The target was the LPS export ABC transporter periplasmic protein LptC from Phenylobacterium.

Target sequence: MSTDLTFNAAREGRRKRLVWVRVLRLGLPLAAATVVAGVAGQIAWRSLAVLRAPPPVAAETAVRMINPSFRGQGRDGSRYVVTARSGVRDAGDAARILLDSPTVFIGRAGEPDGARSVAQRGVFREDDLTLRLEGDVRLERGGSRFVAKVATINTATGQISGEGLKGAGDTGAVQADSYAIDGAGDRMVLKGGVRARISGR

Starting minibinder sequence: GLVIEDDNAPLEILWDGVIFDVVLKGNEMNIIVTPLRKYSKEELEKIIEEVMEIIREIFSEVFEKYEKEGELFITINVNQ

Folding the sequences together gives this model.
């Protein structure tokens, strides 16, 4: 037997923020993936100096990094490590480093768990400190797993945005065409084809 | 928290043994409430109030829009 209840959306004052902290577990690992900051400013300055000299043709094709590692620290004290199987500077834009099979690890000192992301390809841009991940992007933290088509991580702010999100964890499942997560990891915004399931209590 | 900006987004919430199927289409929100065990009317109403606050947070952009431009119509059907 169905009971119909119709009422106005002007519902009052009771707030259950603790429930949304549990649901935000799905968003926090994604939000924490930024900042390879400590080296980028120095590298950018040196890169500008190199641009004043004509590059040797062979040296441009020989700039290949094997197992590169880029480390940084976010404004919230989080530590980020970006590693890859290989990396090469883009010949057409020296601010771009093309990464093969990148892995991103994010953690704080004193915390036993971290967040890990992998992808098939990545582009790190030294001029704006962004890391774009493409190709089977996967993130794991705790019991939550997500896949995305694209993730763009602002390493200076901790913001993450991208496309094609799908994931599940202990407290729910989400799917969206586009997503954005703020630098603190407190808020995840979904848009386009959104489907969600949330469990609590 | 989670924020959904779509005006046509199915959302399922399982809360305290009650399933809420939420469908928003434009300015109309339809919620089907399915308890998984027996509740008194007072108990179920309390659970619905708690979940409505959650729904307001998730769809905060939609609620804010319709406070400015018009009303959001919410229909709640309890399926027992």
């Amino acid at each position: 037997m169905s009971t119909d209840l119709t009422f106005n959306a002007a519902r009052e004052g009771r707030r259950k923020r603790l429930v949304w902290v549990r649901v935000l577990r799905l968003g926090l690992p994604l939000a924490a993936a930024t900042v390879v900051a400590g080296v980028a400013g120095q590298i950018a300055w040196r890169s500008l100096a190199v641009l004043r000299a004509p590059p040797p043709v062979a040296a441009e094709t020989a700039v290949r990094m094997i197992n590169p590692s880029f480390r940084g620290q976010g404004r919230d004290g989080s530590r980020y490590v970006v590693t890859a199987r290989s990396g090469v500077r883009d010949a057409g834009d020296a601010a771009r480093i093309l990464l093969d099979s990148p892995t991103v690890f994010i953690g704080r000192a004193g915390e036993p768990d971290g967040a890990r992301s992998v992808a098939q390809r990545g582009v790190f841009r030294e001029d704006d400190l962004t890391l774009r991940l493409e190709g089977d992007v996967r993130l794991e933290r705790g019991g939550s797993r997500f896949v995305a088509k694209v993730a763009t991580i602002n390493t200076a702010t901790g913001q993450i945005s991208g496309e094609g999100l799908k994931g599940a964890g202990d407290t729910g499942a989400v799917q969206a065409d586009s997503y954005a997560i703020d630098g603190a990891g407190d808020r995840m915004v979904l848009k386009g084809g959104v489907r969600a399931r949330i469990s609590g209590r | 928290g989670l924020v959904i900006e779509d005006d046509n987004a199915p959302l399922e919430i399982l809360w305290d043994g009650v399933i809420f199927d939420v469908v928003l289409k434009g300015n109309e929100m339809n919620i089907i409430v399915t308890p998984l065990r027996k509740y008194s009317k007072e108990e179920l109403e309390k659970i619905i109030e708690e979940v409505m606050e959650i729904i307001r947070e998730i769809f905060s952009e939609v609620f804010e829009k319709y406070e400015k431009e018009g009303e959001l119509f919410i229909t709640i059907n309890v399926n027992q």

All structures and outcomes below were computed by a predictive model, and none was confirmed by experiment.

## Step 1: positions 49 and 56

The binder's helix received E to D at position 49 and R to W at position 56, where neither original residue steadily touched the target. The complex was predicted to form about as readily as before. In a shifted pose, D49 grazed target W20 and W56 rested against target V21, apparently without benefit. The starting design remained the reference.

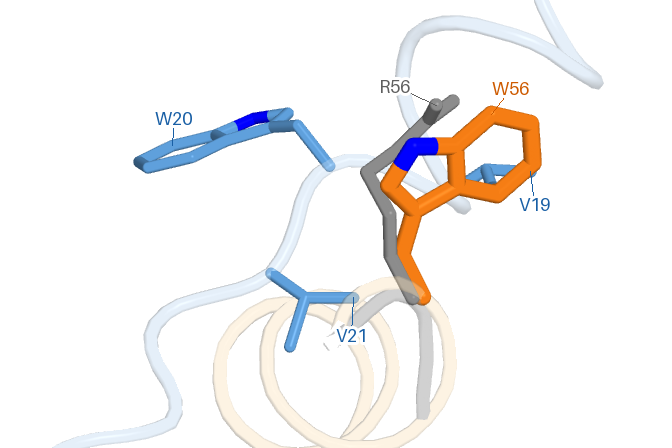
R to W at position 56 beside target V19, W20 and V21, with the old binder overlaid on the new pose (old side chain gray, new orange, target blue). Each close-up shows one of several predicted models, with close polar atoms joined by dashes; the description keeps to bonds found in a majority of the models.

## Step 2: position 10

The swap was P to L at position 10, in the second strand, where proline lay against target R195 and shared a backbone hydrogen bond with target A196. The prediction suggested a more potent binder, which became the reference. L10 kept both contacts and added a backbone bond to target V194, although binder E5 and D6 lost some contacts. Leucine has the amide hydrogen that proline lacks, which probably extended the strand pairing.

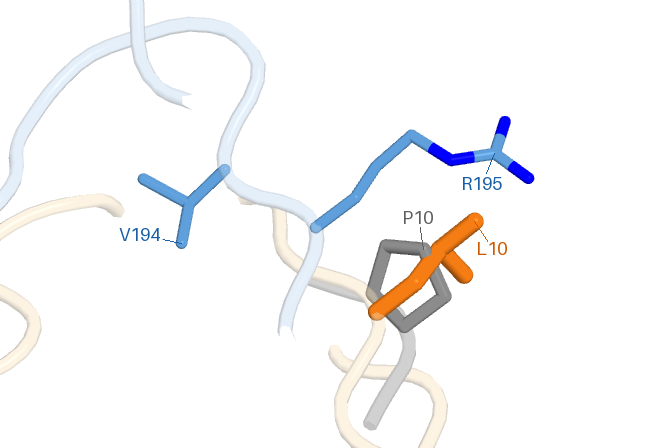
P to L at position 10, with target V194 and R195.

## Step 3: positions 11 and 14

This step combined L to R at position 11 with L to I at position 14. L11 had touched target A196 and I198, while L14 met target S199 and paired with the backbone of I198 and G200. The variant was expected to bind far more loosely and was dropped. It could not be placed reliably on the target. A charge at hydrophobic position 11 was a plausible cause, but neither swap was tested alone.

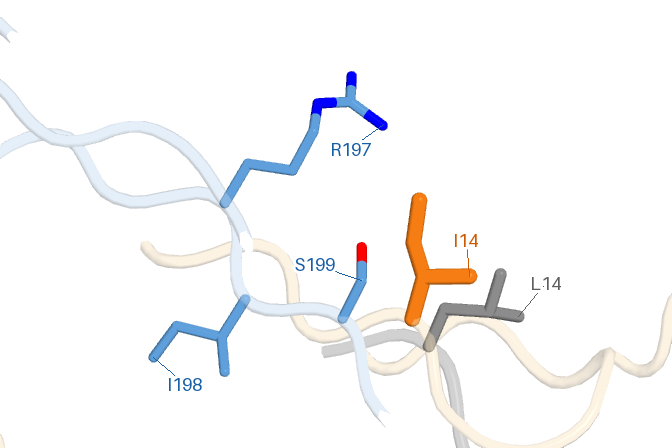
L to I at position 14, with target R197, I198 and S199.

## Step 4: positions 14 and 78

The swaps were L to F at position 14, which lay along target I198 to G200, and V to I at position 78, which touched target T3. The modelled binder appeared to match the reference, which was retained. The pose shifted and I78 had no stable contact, but F14 reproduced leucine's interactions, suggesting that position 14 contributed mostly through its backbone.

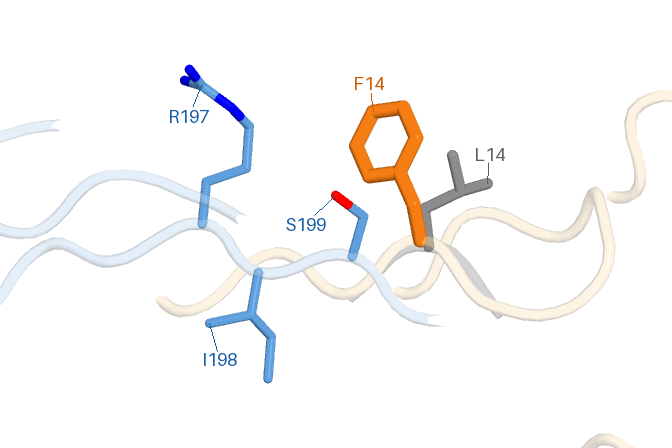
L to F at position 14, with target R197, I198 and S199.

## Step 5: positions 46 and 77

K to E at position 46 accompanied N to Q at position 77. The old residues had only brushed target R15 and T3, respectively. Per the model, affinity probably did not change, and the reference stood. Both faint contacts disappeared, implying that they had mattered little.

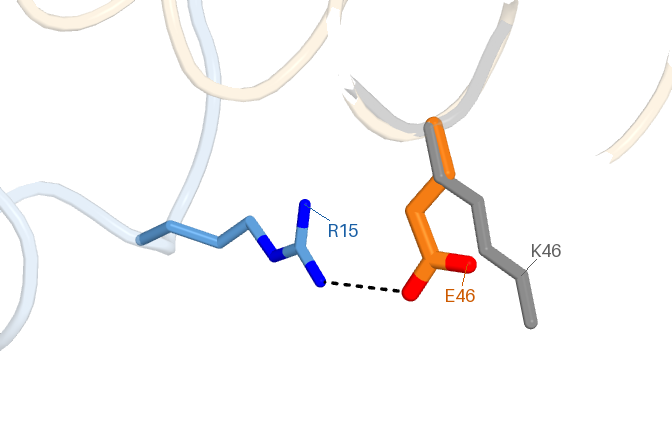
K to E at position 46 near target R15, with the old binder overlaid on the new pose.

## Step 6: positions 10 and 78

L to E at position 10 was paired with V to I at position 78. L10 had contacted target V194 to A196, and V78 target T3. The complex was predicted to form as readily as that of the reference, so neither swap was kept. I78 lost its contact, whereas E10 preserved both backbone bonds and lay against target R195, consistent with the backbone mattering more here than hydrophobicity.

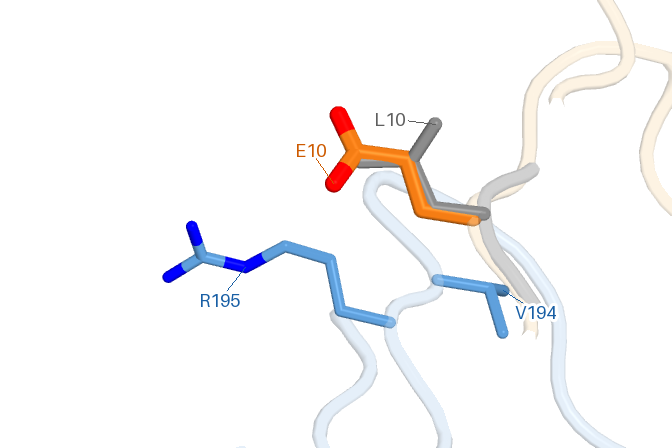
L to E at position 10, with target V194 and R195.

## Step 7: position 54

The swap I to L at position 54 altered a helix residue with no lasting target contact. It left the binder about equally potent in the prediction and was not adopted. The pose shifted, L54 grazed target I198, and binder E5 regained contact with target K191, gains that were presumably too small to matter.

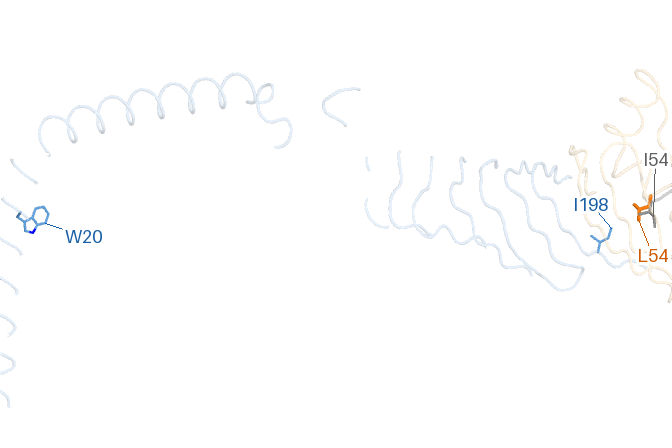
I to L at position 54, with target W20 and I198.

## Step 8: positions 6 and 49

The binder received D to Y at position 6 and E to S at position 49. Loop residue D6 had hydrogen-bonded to the backbone of target G192, while E49 brushed target G13. Predicted binding was much looser, and the variant was discarded. Neither new residue held a contact in the shifted pose, although binder E5 gained a salt bridge to target K191. Loss of the D6 bond seemed the likelier cause, but the swaps were not separated.

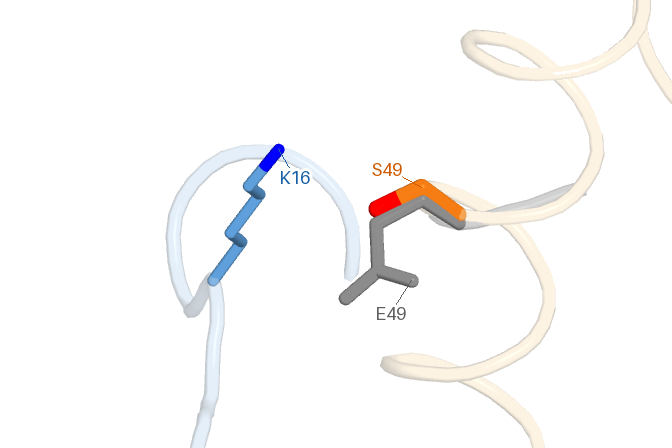
E to S at position 49 near target K16, with the old binder overlaid on the new pose.

## Step 9: position 53

E to R at position 53 reversed the charge of a helix residue that lightly touched target R14. With it in place, the binder appeared in the model to equal the reference, which was kept. The pose moved and R53 found no steady partner, suggesting a peripheral site.

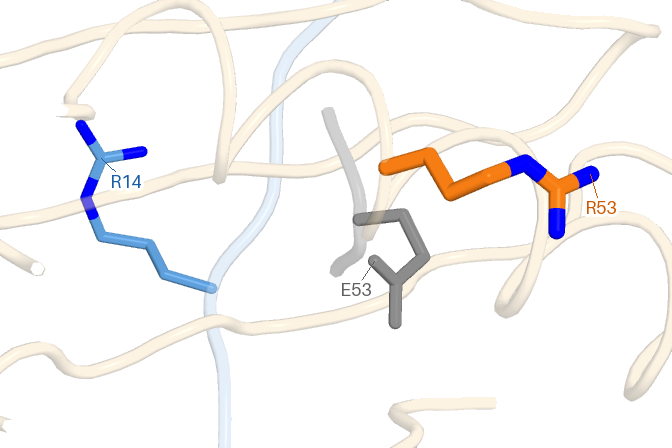
E to R at position 53, with target R14.

## Step 10: positions 48 and 57

The helix swaps I to W at position 48 and E to A at position 57 replaced residues that skimmed target L5 and W20, respectively. Computed affinity was essentially unaltered, and the reference stayed. The pose shifted and neither new residue engaged the target, so these contacts were probably dispensable.

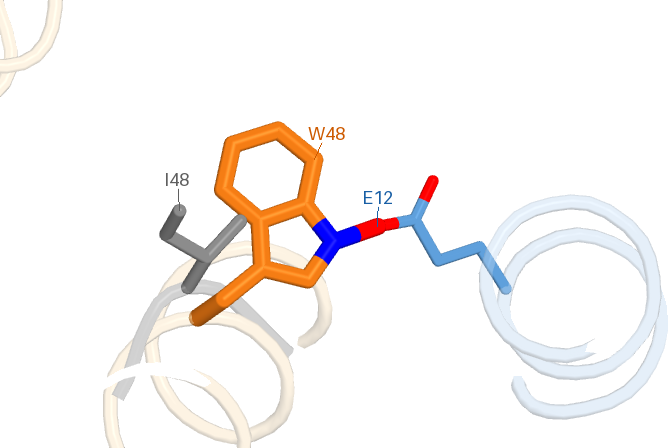
I to W at position 48 near target E12, with the old binder overlaid on the new pose.

## Step 11: positions 3 and 59

V to I at position 3 came with F to L at position 59. V3, in the first strand, had rested against target R187 and V189 and paired with the backbone of M188 and L190; F59, in the helix, had no steady contact. The complex was predicted to form more readily, and this design became the reference. I3 kept valine's partners and L59 stayed off the target, but the pose shifted and binder L2 reached target M188. Either a fuller side chain at position 3 or repacking around the helix could have improved the fit.

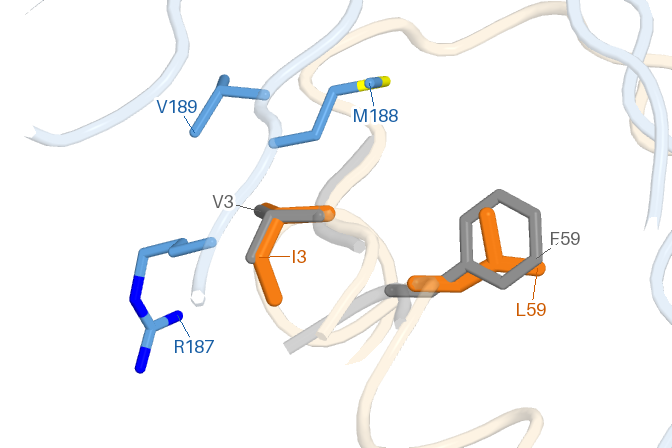
V to I at position 3 and F to L at position 59, with target R187, M188 and V189.

## Step 12: positions 3 and 10

The swaps were I to V at position 3, which touched target R187 and V189, and L to R at position 10, which touched target R195. The model suggested a less potent binder, and both were rejected. The backbone bonds persisted, but V3 no longer reached target V189, and R10 placed a positive charge near target R195. Lost packing, repulsion or both may have been responsible.

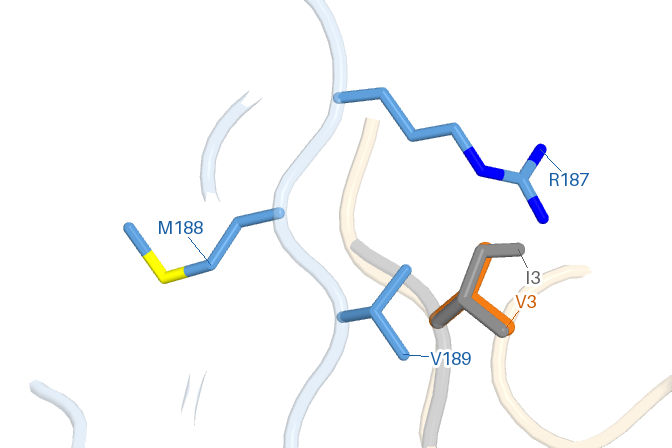
I to V at position 3, with target R187, M188 and V189.

## Step 13: position 2

L to F at position 2 enlarged a side chain nestled against target M188, L190 and I198. The binder was expected to bind more loosely, and leucine was retained. F2 additionally reached target V174 and A196, but binder A9 lost contact with target V194. The ring may have disturbed the fit of the adjoining strand despite touching more residues.

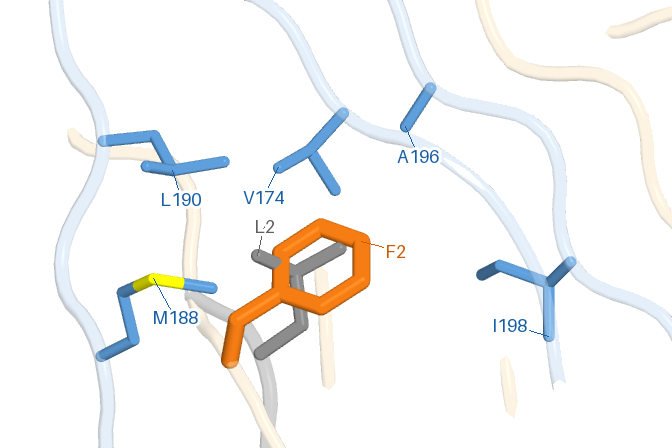
L to F at position 2, with target V174, M188, L190, A196 and I198.

## Step 14: position 12

The swap was E to R at position 12, where glutamate lay against target R197 and paired with the backbone of A196 and I198. The modelled binder appeared to underperform the reference and was set aside. R12 kept the same contacts in a shifted pose, so these did not explain the result; repulsion from target R197 was a reasonable inference.

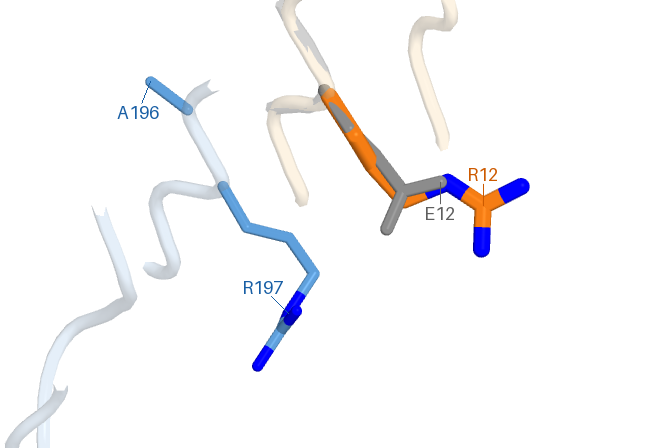
E to R at position 12 beside target A196 and R197, with the old binder overlaid on the new pose.

## Step 15: positions 11 and 12

L to P at position 11 was combined with E to P at position 12. L11 had touched target A196, and E12 had run along target A196 to I198. Per the model, the swaps probably lowered affinity sharply, and they were not kept. No reliable pose emerged. Consecutive prolines, with restricted backbones and no amide hydrogens, likely broke the strand pairing.

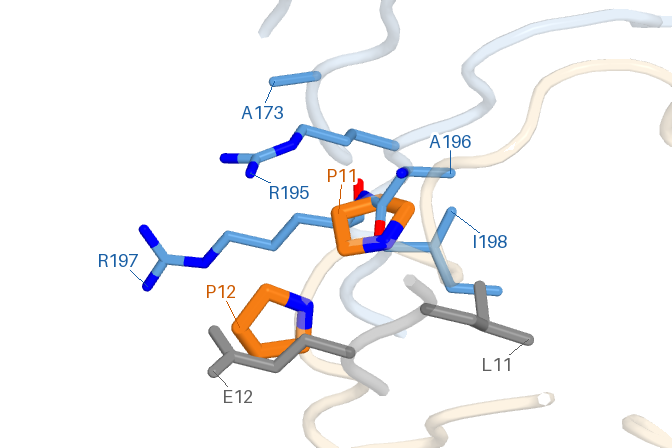
L to P at position 11 and E to P at position 12, overlaid on the earlier design's pose, with target A173 and R195 to I198.

## Final design and target preferences

The best design came from step 11 and carried V to I at position 3, P to L at position 10 and F to L at position 59. It was predicted to bind far better than the starting design, through a confidently modelled interface.

Final sequence: GLIIEDDNALLEILWDGVIFDVVLKGNEMNIIVTPLRKYSKEELEKIIEEVMEIIREILSEVFEKYEKEGELFITINVNQ

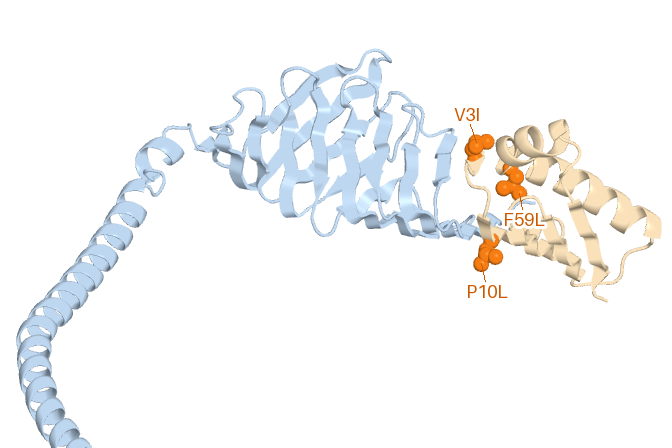
The final complex, with the target pale blue, the binder pale orange and side chains that differ from the start as orange spheres.

The predictions favored a binder whose first two strands paired with target D186 to G200, through backbone hydrogen bonds at binder positions 1, 3, 5, 10, 12 and 14. Aliphatic side chains suited positions 2, 3 and 11, with leucine preferred to phenylalanine at 2, while binder I4 and A9 covered target V194. Position 10 accepted leucine or glutamate, and position 14 leucine or phenylalanine.

The favored design also kept acidic residues: D6 bonded to target G192, E12 lay beside target R197, and D16 and E50 formed salt bridges with target R201, although these last two were never varied. The predictions argued against proline in the pairing strand and arginine facing target arginines and, less certainly, against a charge at position 11 or the loss of D6. Steps that altered only faint peripheral contacts brought no predicted gain.